Biochemist: The target is a DUF3224 domain-containing protein from Pseudoteredinibacter isoporae: MALTINAQVQVQQWDEHEYMEGTNIHKQSQADIKQRYSGDLEGSSELRYLMSYPDETQAKFVGFEHVSGDWQGKPFGLVLEHHGEFKNGVASSQFEVLSASGAFAHHLGHGRFAAGKGGSFSFELELEER

The starting binder is a nanobody, numbered sequentially along its chain: QVQLVESGGGPVEAGGSLRLSCAASGRDVDAYDIAWFRQAPGKEREFLSVLIAIVDFASIADSVKGRFTMSRDPAKITVYLQMNGLKPEDTAVYYCAARLLYYRSGKYTPEGFDDWGQGTQVTVSS

The predicted pose of the binder on its target:
């Protein structure tokens, strides 16, 4: 049985640290990010991304997000594996559910996020029962 | 590279409010972080806030958190610095500055920004 979840995500904190200082062409960094979820999910998350900058206007990132909160009044947890990019002024990611707890304990899934209105990101998650 | 033009400065009484504007134009403007700095007489430039392009997130320096906020218009070509509860020590020339995604991580110093506006004077009287 499939379940579609839609939420909005707002960044609350962005701490980025370059771990390989060098030329302007191939910046590499780690970003530690905190986020707030609203909509179908009410909660928060902590993310850690490894960032790579192929050129002055683009980025690619991979990392893990730990989301916790409430869905329909029931607690849940999710660990998401992200693969994303910033290109043409837009940040986006595709992700897989690596683990789930609480309301989603018996589900597998995947999804995406993309830049949304007013500086928030749209979040769409597709879950299927195992 | 981008061109930056500040506006909205001027005299204001202590306790008052002022909104500064930074109009940004140029190639790939959406890929630049835009920041506000200020320089009081006899002081070094002080970081105030930055809008991080990748996530459209405004980070505010602790020294002005709660009084100053940063925002952007929906077209993403003008950023604002809203300043409330102004004090005489806020008297300074206010600058906007821009850097590409290639900035050195963790640094919000003037050396990390490539493009600057000419500044706008804010004078807070007691």
């Amino acid at each position: 049985m499939a379940l579609t979840i839609n939420a909005q995500v707002q960044v609350q904190q962005w701490d980025e640290h370059e771990y390989m200082e060098g030329t302007n062409i191939h910046k590499q960094s780690q970003a530690d990010i905190k986020q707030r979820y609203s909509g179908d999910l009410e909660g928060s998350s902590e993310l850690r991304y490894l960032m790579s900058y192929p050129d002055e206007t683009q980025a690619k990132f991979v990392g893990f997000e730990h989301v916790s909160g409430d869905w329909q009044g029931k607690p849940f947890g999710l660990v998401l594996e992200h693969h994303g990019e910033f290109k043409n002024g837009v940040a986006s990611s595709q992700f897989e559910v690596l683990s789930a707890s609480g309301a989603f304990a018996h589900h597998l899934g995947h999804g995406r996020f993309a830049a949304g209105k007013g500086g928030s990101f749209s979040f769409e998650l597709e879950l299927e029962e195992r | 590279q981008v061109q930056l033009v500040e506006s909205g400065g001027g005299p204001v009484e202590a306790g008052g409010s002022l909104r500064l504007s930074c109009a940004a134009s140029g190639r790939d403007v959406d890929a630049y972080d835009i920041a506000w700095f200020r320089q009081a007489p006899g002081k070094e430039r002080e970081f105030l806030s930055v809008l991080i392009a990748i996530v459209d997130f405004a980070s505010i320096a602790d020294s002005v958190k709660g009084r100053f906020t940063m925002s952007r218009d929906p077209a993403k070509i003008t950023v604002y610095l809203q300043m409330n509860g102004l004090k005489p020590e806020d008297t300074a020339v206010y600058y906007c500055a821009a850097r590409l995604l290639y900035y050195r991580s963790g640094k919000y110093t003037p050396e990390g920004f490539d493009d600057w506006g000419q500044g706008t004077q804010v004078t807070v009287s007691s």

Where do they meet?

Structural biologist: The binder's CDR2 lies against target strand residues Val11 to Trp14 and Phe121. CDR3 reaches the target's loops at Ile25, Lys27 and Tyr53 to Gln58, while CDR1 touches target Thr57. All structures and outcomes here are computed, with no experimental confirmation.

Biochemist: Which way does affinity move with Phe57Val, Tyr102Leu and Arg104Met?

Structural biologist: Sharply downward, in the prediction. Originally, Phe57 in CDR2 covers target Val11 to Trp14. In CDR3, Tyr102 hydrogen-bonds to the backbone of target Ile25, and Arg104 grazes target Glu18. The mutant cannot be placed reliably. Losing aromatic surface may matter, but the mutations cannot be separated.

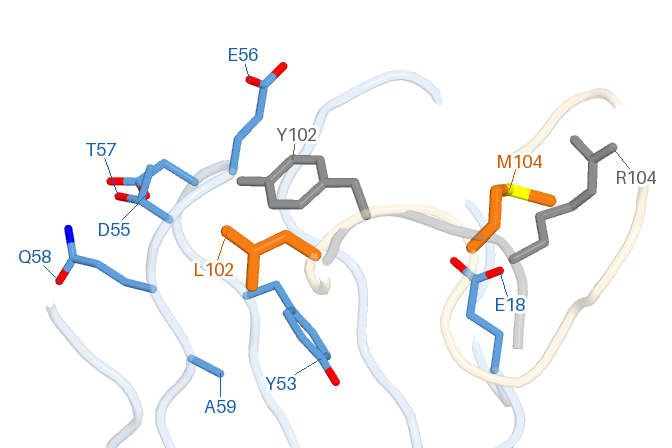
Tyr102Leu and Arg104Met near target Glu18, Tyr53 and Glu56, with old side chains gray, new ones orange and target residues blue. Dashes in these pictures mark polar contacts in a single prediction; the discussion ignores those that don't recur across predictions.

Biochemist: Do Ala31Glu and Tyr103Arg damage the interface?

Structural biologist: Yes, predicted binding suffers. Ala31 in CDR1 rests against target Thr57, and Tyr103 in CDR3 brushes target Glu16, Glu18 and Lys27. With both replaced by charged residues, the binding mode becomes uncertain, and either could be responsible.

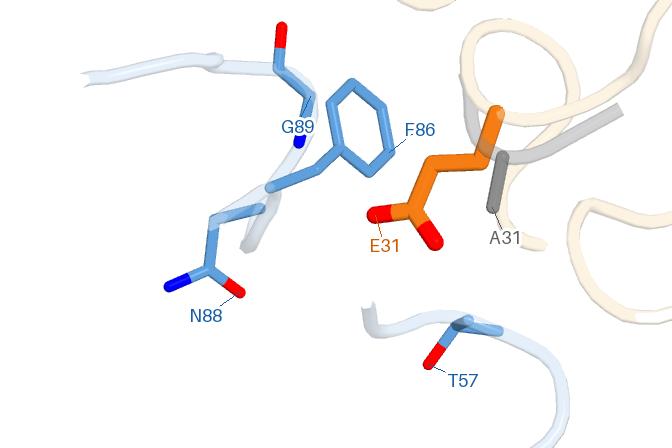
Ala31Glu beside target Thr57, Phe86 and Asn88.

Biochemist: What is your verdict on Asp33Glu with Lys107Arg?

Structural biologist: A predicted hindrance. Neither Asp33 in CDR1 nor Lys107 in CDR3 touches the target consistently, and both mutations preserve charge, yet no dependable pose emerges. The contacts don't explain it.

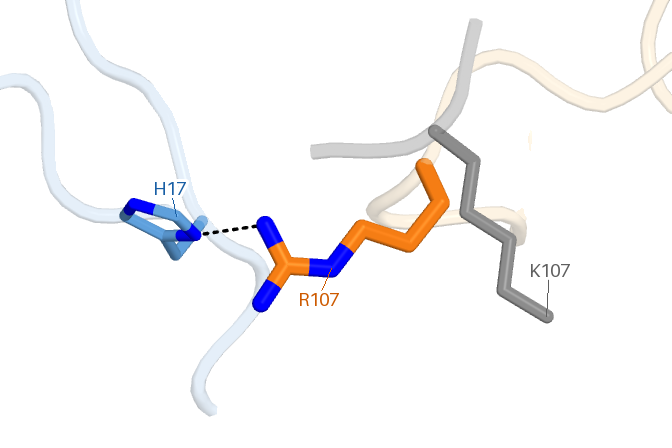
Lys107Arg near target His17.

Biochemist: Where do Asp56Gln and Leu100Gln take affinity?

Structural biologist: Nowhere; computed affinity stays about level. In CDR2, Gln56 only skims target Gly119, where aspartate sat snugly. In CDR3, Gln100 meets target Glu56 as leucine did, so that contact apparently needs no hydrophobic side chain. The starting design remains the baseline.

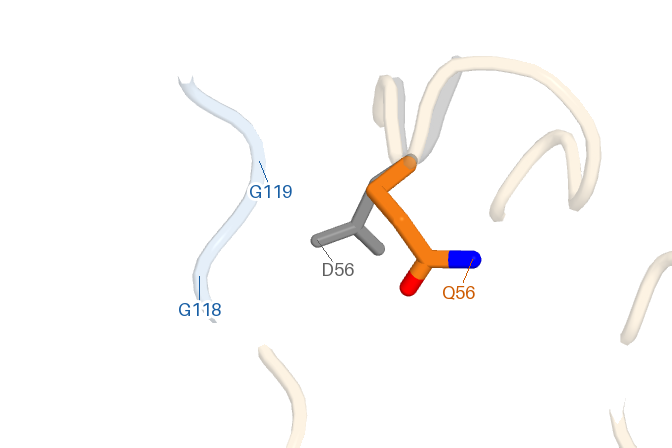
Asp56Gln beside target Gly118 and Gly119.

Biochemist: Does Leu101Ser harm binding?

Structural biologist: Yes, predicted binding suffers badly. This CDR3 leucine nestles among target Tyr53, Thr57, Gln58 and Phe86, while its backbone hydrogen-bonds to target Lys27. Serine leaves no credible pose. It is probably too small and polar to fill that partly aromatic pocket.

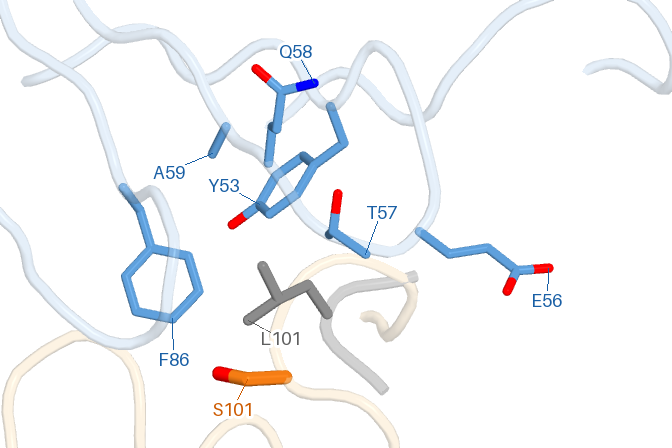
Leu101Ser among target Tyr53, Thr57, Gln58 and Phe86.

Biochemist: Is Tyr103Arg alone a help, a hindrance or neither?

Structural biologist: Neither, by the prediction. Arginine only brushes target Lys27, and tyrosine's contacts were light too. Binder Arg104 gains a salt bridge with target Glu16, but Tyr102 loses its hydrogen bond, and Ile54 and Leu101 lose some packing, perhaps cancelling the gain. The earlier setback therefore points to Ala31Glu, or to that pairing.

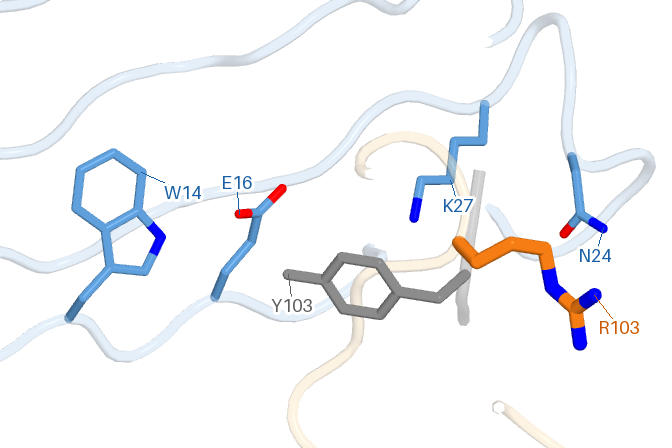
Tyr103Arg near target Trp14, Glu16 and Lys27.

Biochemist: Which direction does affinity take with Arg104Tyr?

Structural biologist: Downward, as modelled. Arg104 only just reaches target Glu18, yet with tyrosine the complex has no trustworthy arrangement. I infer that a flexible positive side chain suits the acidic patch of target Glu16 and Glu18.

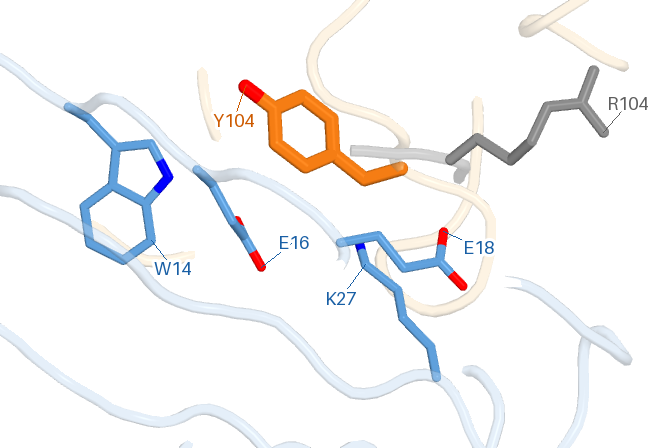
Arg104Tyr laid onto the earlier design's pose, near target Glu16, Glu18 and Lys27.

Biochemist: Is the interface hurt by Asp28Leu, Ala31Ile and Arg104Glu?

Structural biologist: Yes, a large loss is predicted. Asp28 and Ala31 in CDR1 both lean on target Thr57 in the baseline, whereas the mutant has no reliable placement. Glu104 could repel target Glu18, in keeping with the other arginine replacements, but the CDR1 mutations may contribute.

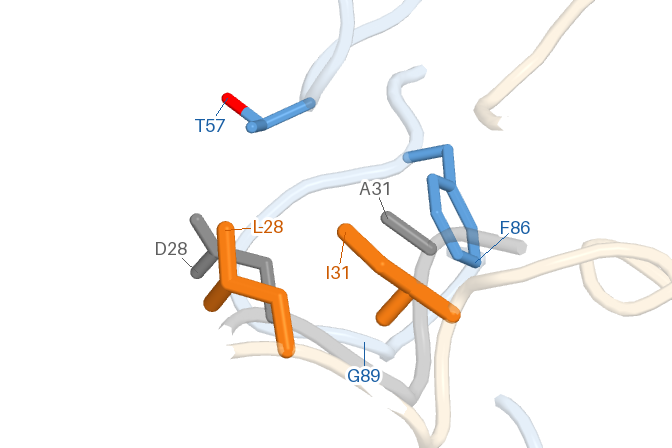
Ala31Ile and Asp28Leu near target Thr57, Phe86 and Gly89.

Biochemist: How do you judge Leu100Gly, Tyr103Phe and Gly106Asp?

Structural biologist: Neither help nor hindrance is predicted. Gly100 nearly lets go of target Glu56, but binder Tyr32 and Leu101 now meet it, and Ala31 reaches target Phe86. Phe103 stays peripheral. Asp106, also in CDR3, rests on target His17, where glycine just skimmed Glu16. Gains and losses seem to balance, and the baseline stands.

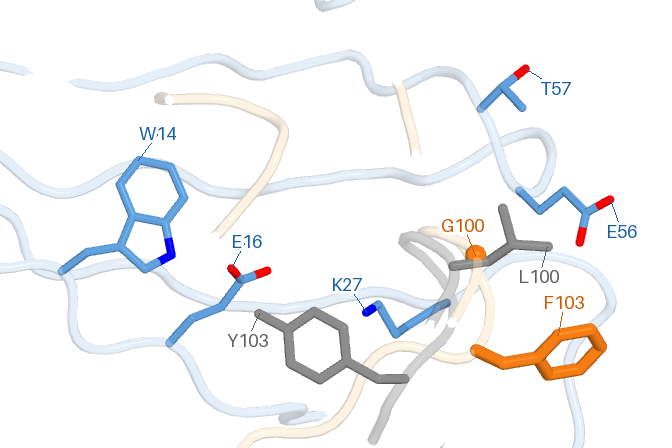
Tyr103Phe and Leu100Gly near target Lys27, Glu56 and Thr57.

Biochemist: Which way does Tyr102Ser move affinity?

Structural biologist: Upward, in the prediction, making this the new baseline. Tyrosine touched target Ile25 and Glu56. Serine gives up Ile25, sits against target Tyr53 and Glu56, and hydrogen-bonds to the Glu56 backbone. Binder Arg104 settles against target Lys27, though Leu101 loses target Gln58. A small polar residue may let CDR3 fit more closely.

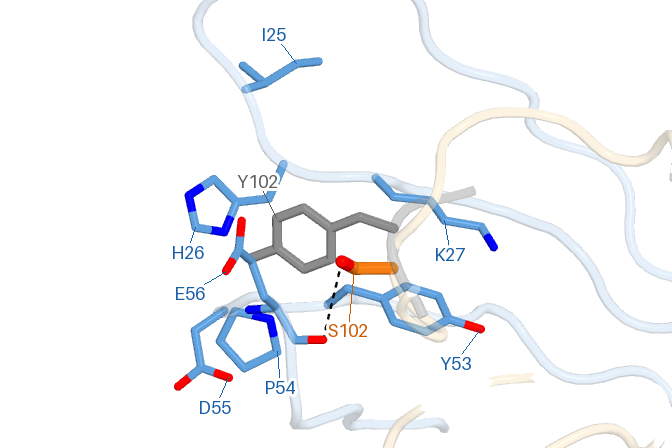
Tyr102Ser among target Ile25, Tyr53 and Glu56.

Biochemist: Does Ala31His damage that interface?

Structural biologist: Yes, computed binding weakens. Alanine touched only target Thr57; histidine adds target Phe86, Asn88 and Gly89, with a hydrogen bond to the Gly89 backbone. The contacts don't account for the loss, and more of them need not mean a better fit.

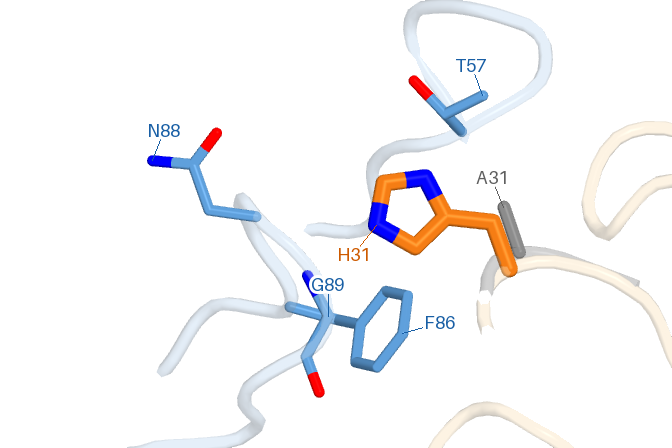
Ala31His beside target Thr57, Phe86, Asn88 and Gly89.

Biochemist: And your verdict on Tyr103Pro?

Structural biologist: A hindrance, as modelled. In this baseline, Tyr103's backbone hydrogen-bonds to target Lys27. Proline lies against target Glu18, Lys27 and Tyr53, but that bond disappears. Binder Leu101 also loses its bond to Lys27, despite gaining one to target Glu56, and Ser102 and Arg104 lose packing. Since arginine and phenylalanine were tolerated earlier, proline's rigid backbone and missing amide hydrogen are plausible causes.

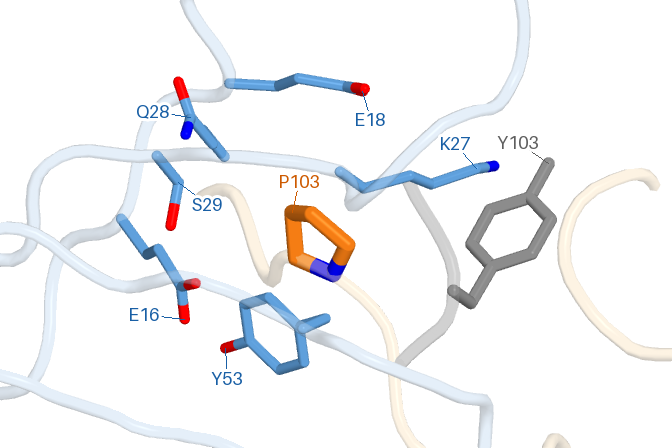
Tyr103Pro near target Glu18, Lys27 and Tyr53, with the old binder laid onto the new pose.

Biochemist: Where does affinity go with Asp28Asn and Ser105Gly?

Structural biologist: Upward, by the prediction, and both join the baseline. Asn28 keeps aspartate's contact with target Thr57. In CDR3, Ser105 hardly reached target Glu18, whereas Gly105 hydrogen-bonds to it through the backbone. Glycine's flexibility may allow this, although removing a negative charge near an acidic target loop could also help.

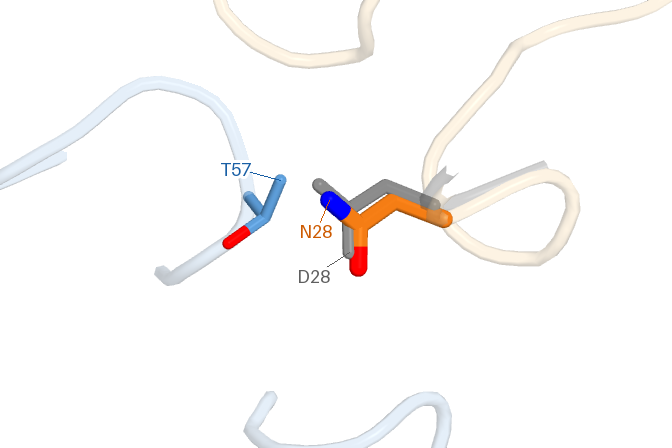
Asp28Asn beside target Thr57.

Biochemist: Do Ile54Met, Leu100Phe and Leu101Phe impair binding?

Structural biologist: Yes, predicted binding falls steeply. In the baseline, Ile54 in CDR2 contacts target Trp14 and Phe86, Leu100 meets target Glu56, and Leu101 fills its pocket. The mutant finds no convincing pose. Longer or bulkier side chains may crowd this region, though no single mutation can be blamed.

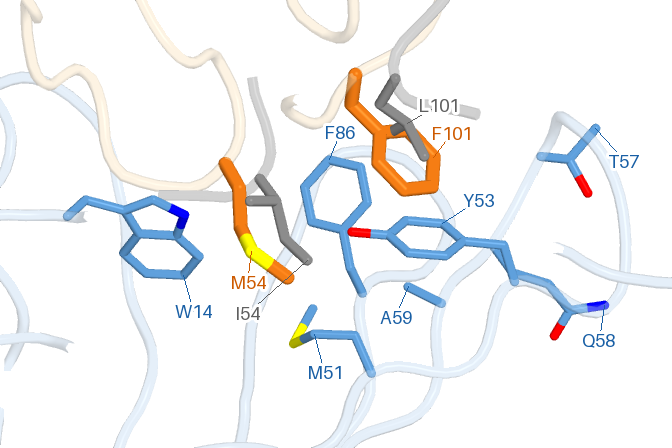
Leu101Phe and Ile54Met among target Trp14, Tyr53 and Phe86.

Biochemist: Are Ala31His, Gly106Asp and Lys107Leu together a help, a hindrance or neither?

Structural biologist: A predicted help, so all are carried forward. His31 again adds target Phe86 and a bond to the Gly89 backbone. Asp106 skims target Glu16 and His17 instead of Glu18, and Leu107 lies against Glu16, where lysine had no lasting contact. Binder Leu101 gains a backbone bond to target Glu56 as Ser102 loses its own, and binder Arg99 comes close to the like-charged target Lys27. Histidine alone was unfavorable, and Asp106 appeared in a neutral mutant, so the benefit may come from Leu107 or the combination.

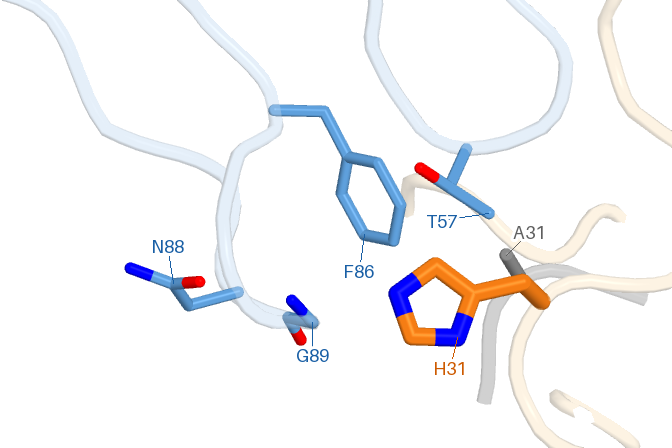
Ala31His near target Thr57, Phe86 and Gly89.

Biochemist: Which direction does affinity move with Ile52Lys and Leu100Asp?

Structural biologist: Upward, as computed, and both are kept. Ile52 in CDR2 leaned on target Trp14; lysine instead forms a salt bridge with target Glu16 and a hydrogen bond to target Tyr53. Asp100 still meets target Glu56, and binder Ser59 gains a bond to the Trp14 backbone. Charge pairing is the likelier explanation, but lysine isn't tested alone.

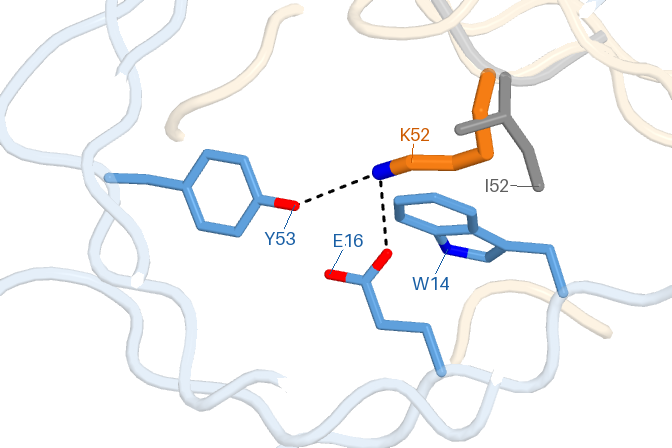
Ile52Lys among target Trp14, Glu16 and Tyr53.

Biochemist: Which design is best overall?

Structural biologist: That last mutant, with a confidently modelled interface and far better predicted binding than the start. It carries Asp28Asn, Ala31His, Ile52Lys, Leu100Asp, Tyr102Ser, Ser105Gly, Gly106Asp and Lys107Leu.

Its sequence is: QVQLVESGGGPVEAGGSLRLSCAASGRNVDHYDIAWFRQAPGKEREFLSVLKAIVDFASIADSVKGRFTMSRDPAKITVYLQMNGLKPEDTAVYYCAARDLSYRGDLYTPEGFDDWGQGTQVTVSS

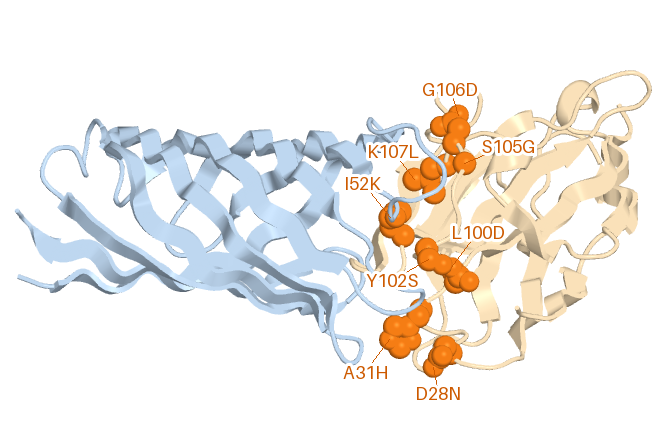
The final complex, with the target pale blue, the binder pale orange and side chains differing from the start as orange spheres.

Biochemist: What does this target want from a binder?

Structural biologist: The predictions favor a hydrophobic center with well-placed charges around it. Binder Leu101 sits between target Tyr53 and Phe86, while Ile54, Val55 and Phe57 cover target Trp14 and its surroundings. Positive side chains suit the acidic strand: Lys52 pairs with target Glu16, and Arg104 ends up pairing with target Glu18 and bonding to the backbone of target Met20, Gly22 and Ile25.

In CDR3, they favor a small polar residue at 102 and backbones at 103 and 105 that can hydrogen-bond to target Lys27 and Glu18. Binder position 100 is fairly permissive, while histidine at 31 depends on context. They argue against serine at 101, proline at 103, replacing Arg104 and, less certainly, enlarging the residues at 54, 100 and 101 together.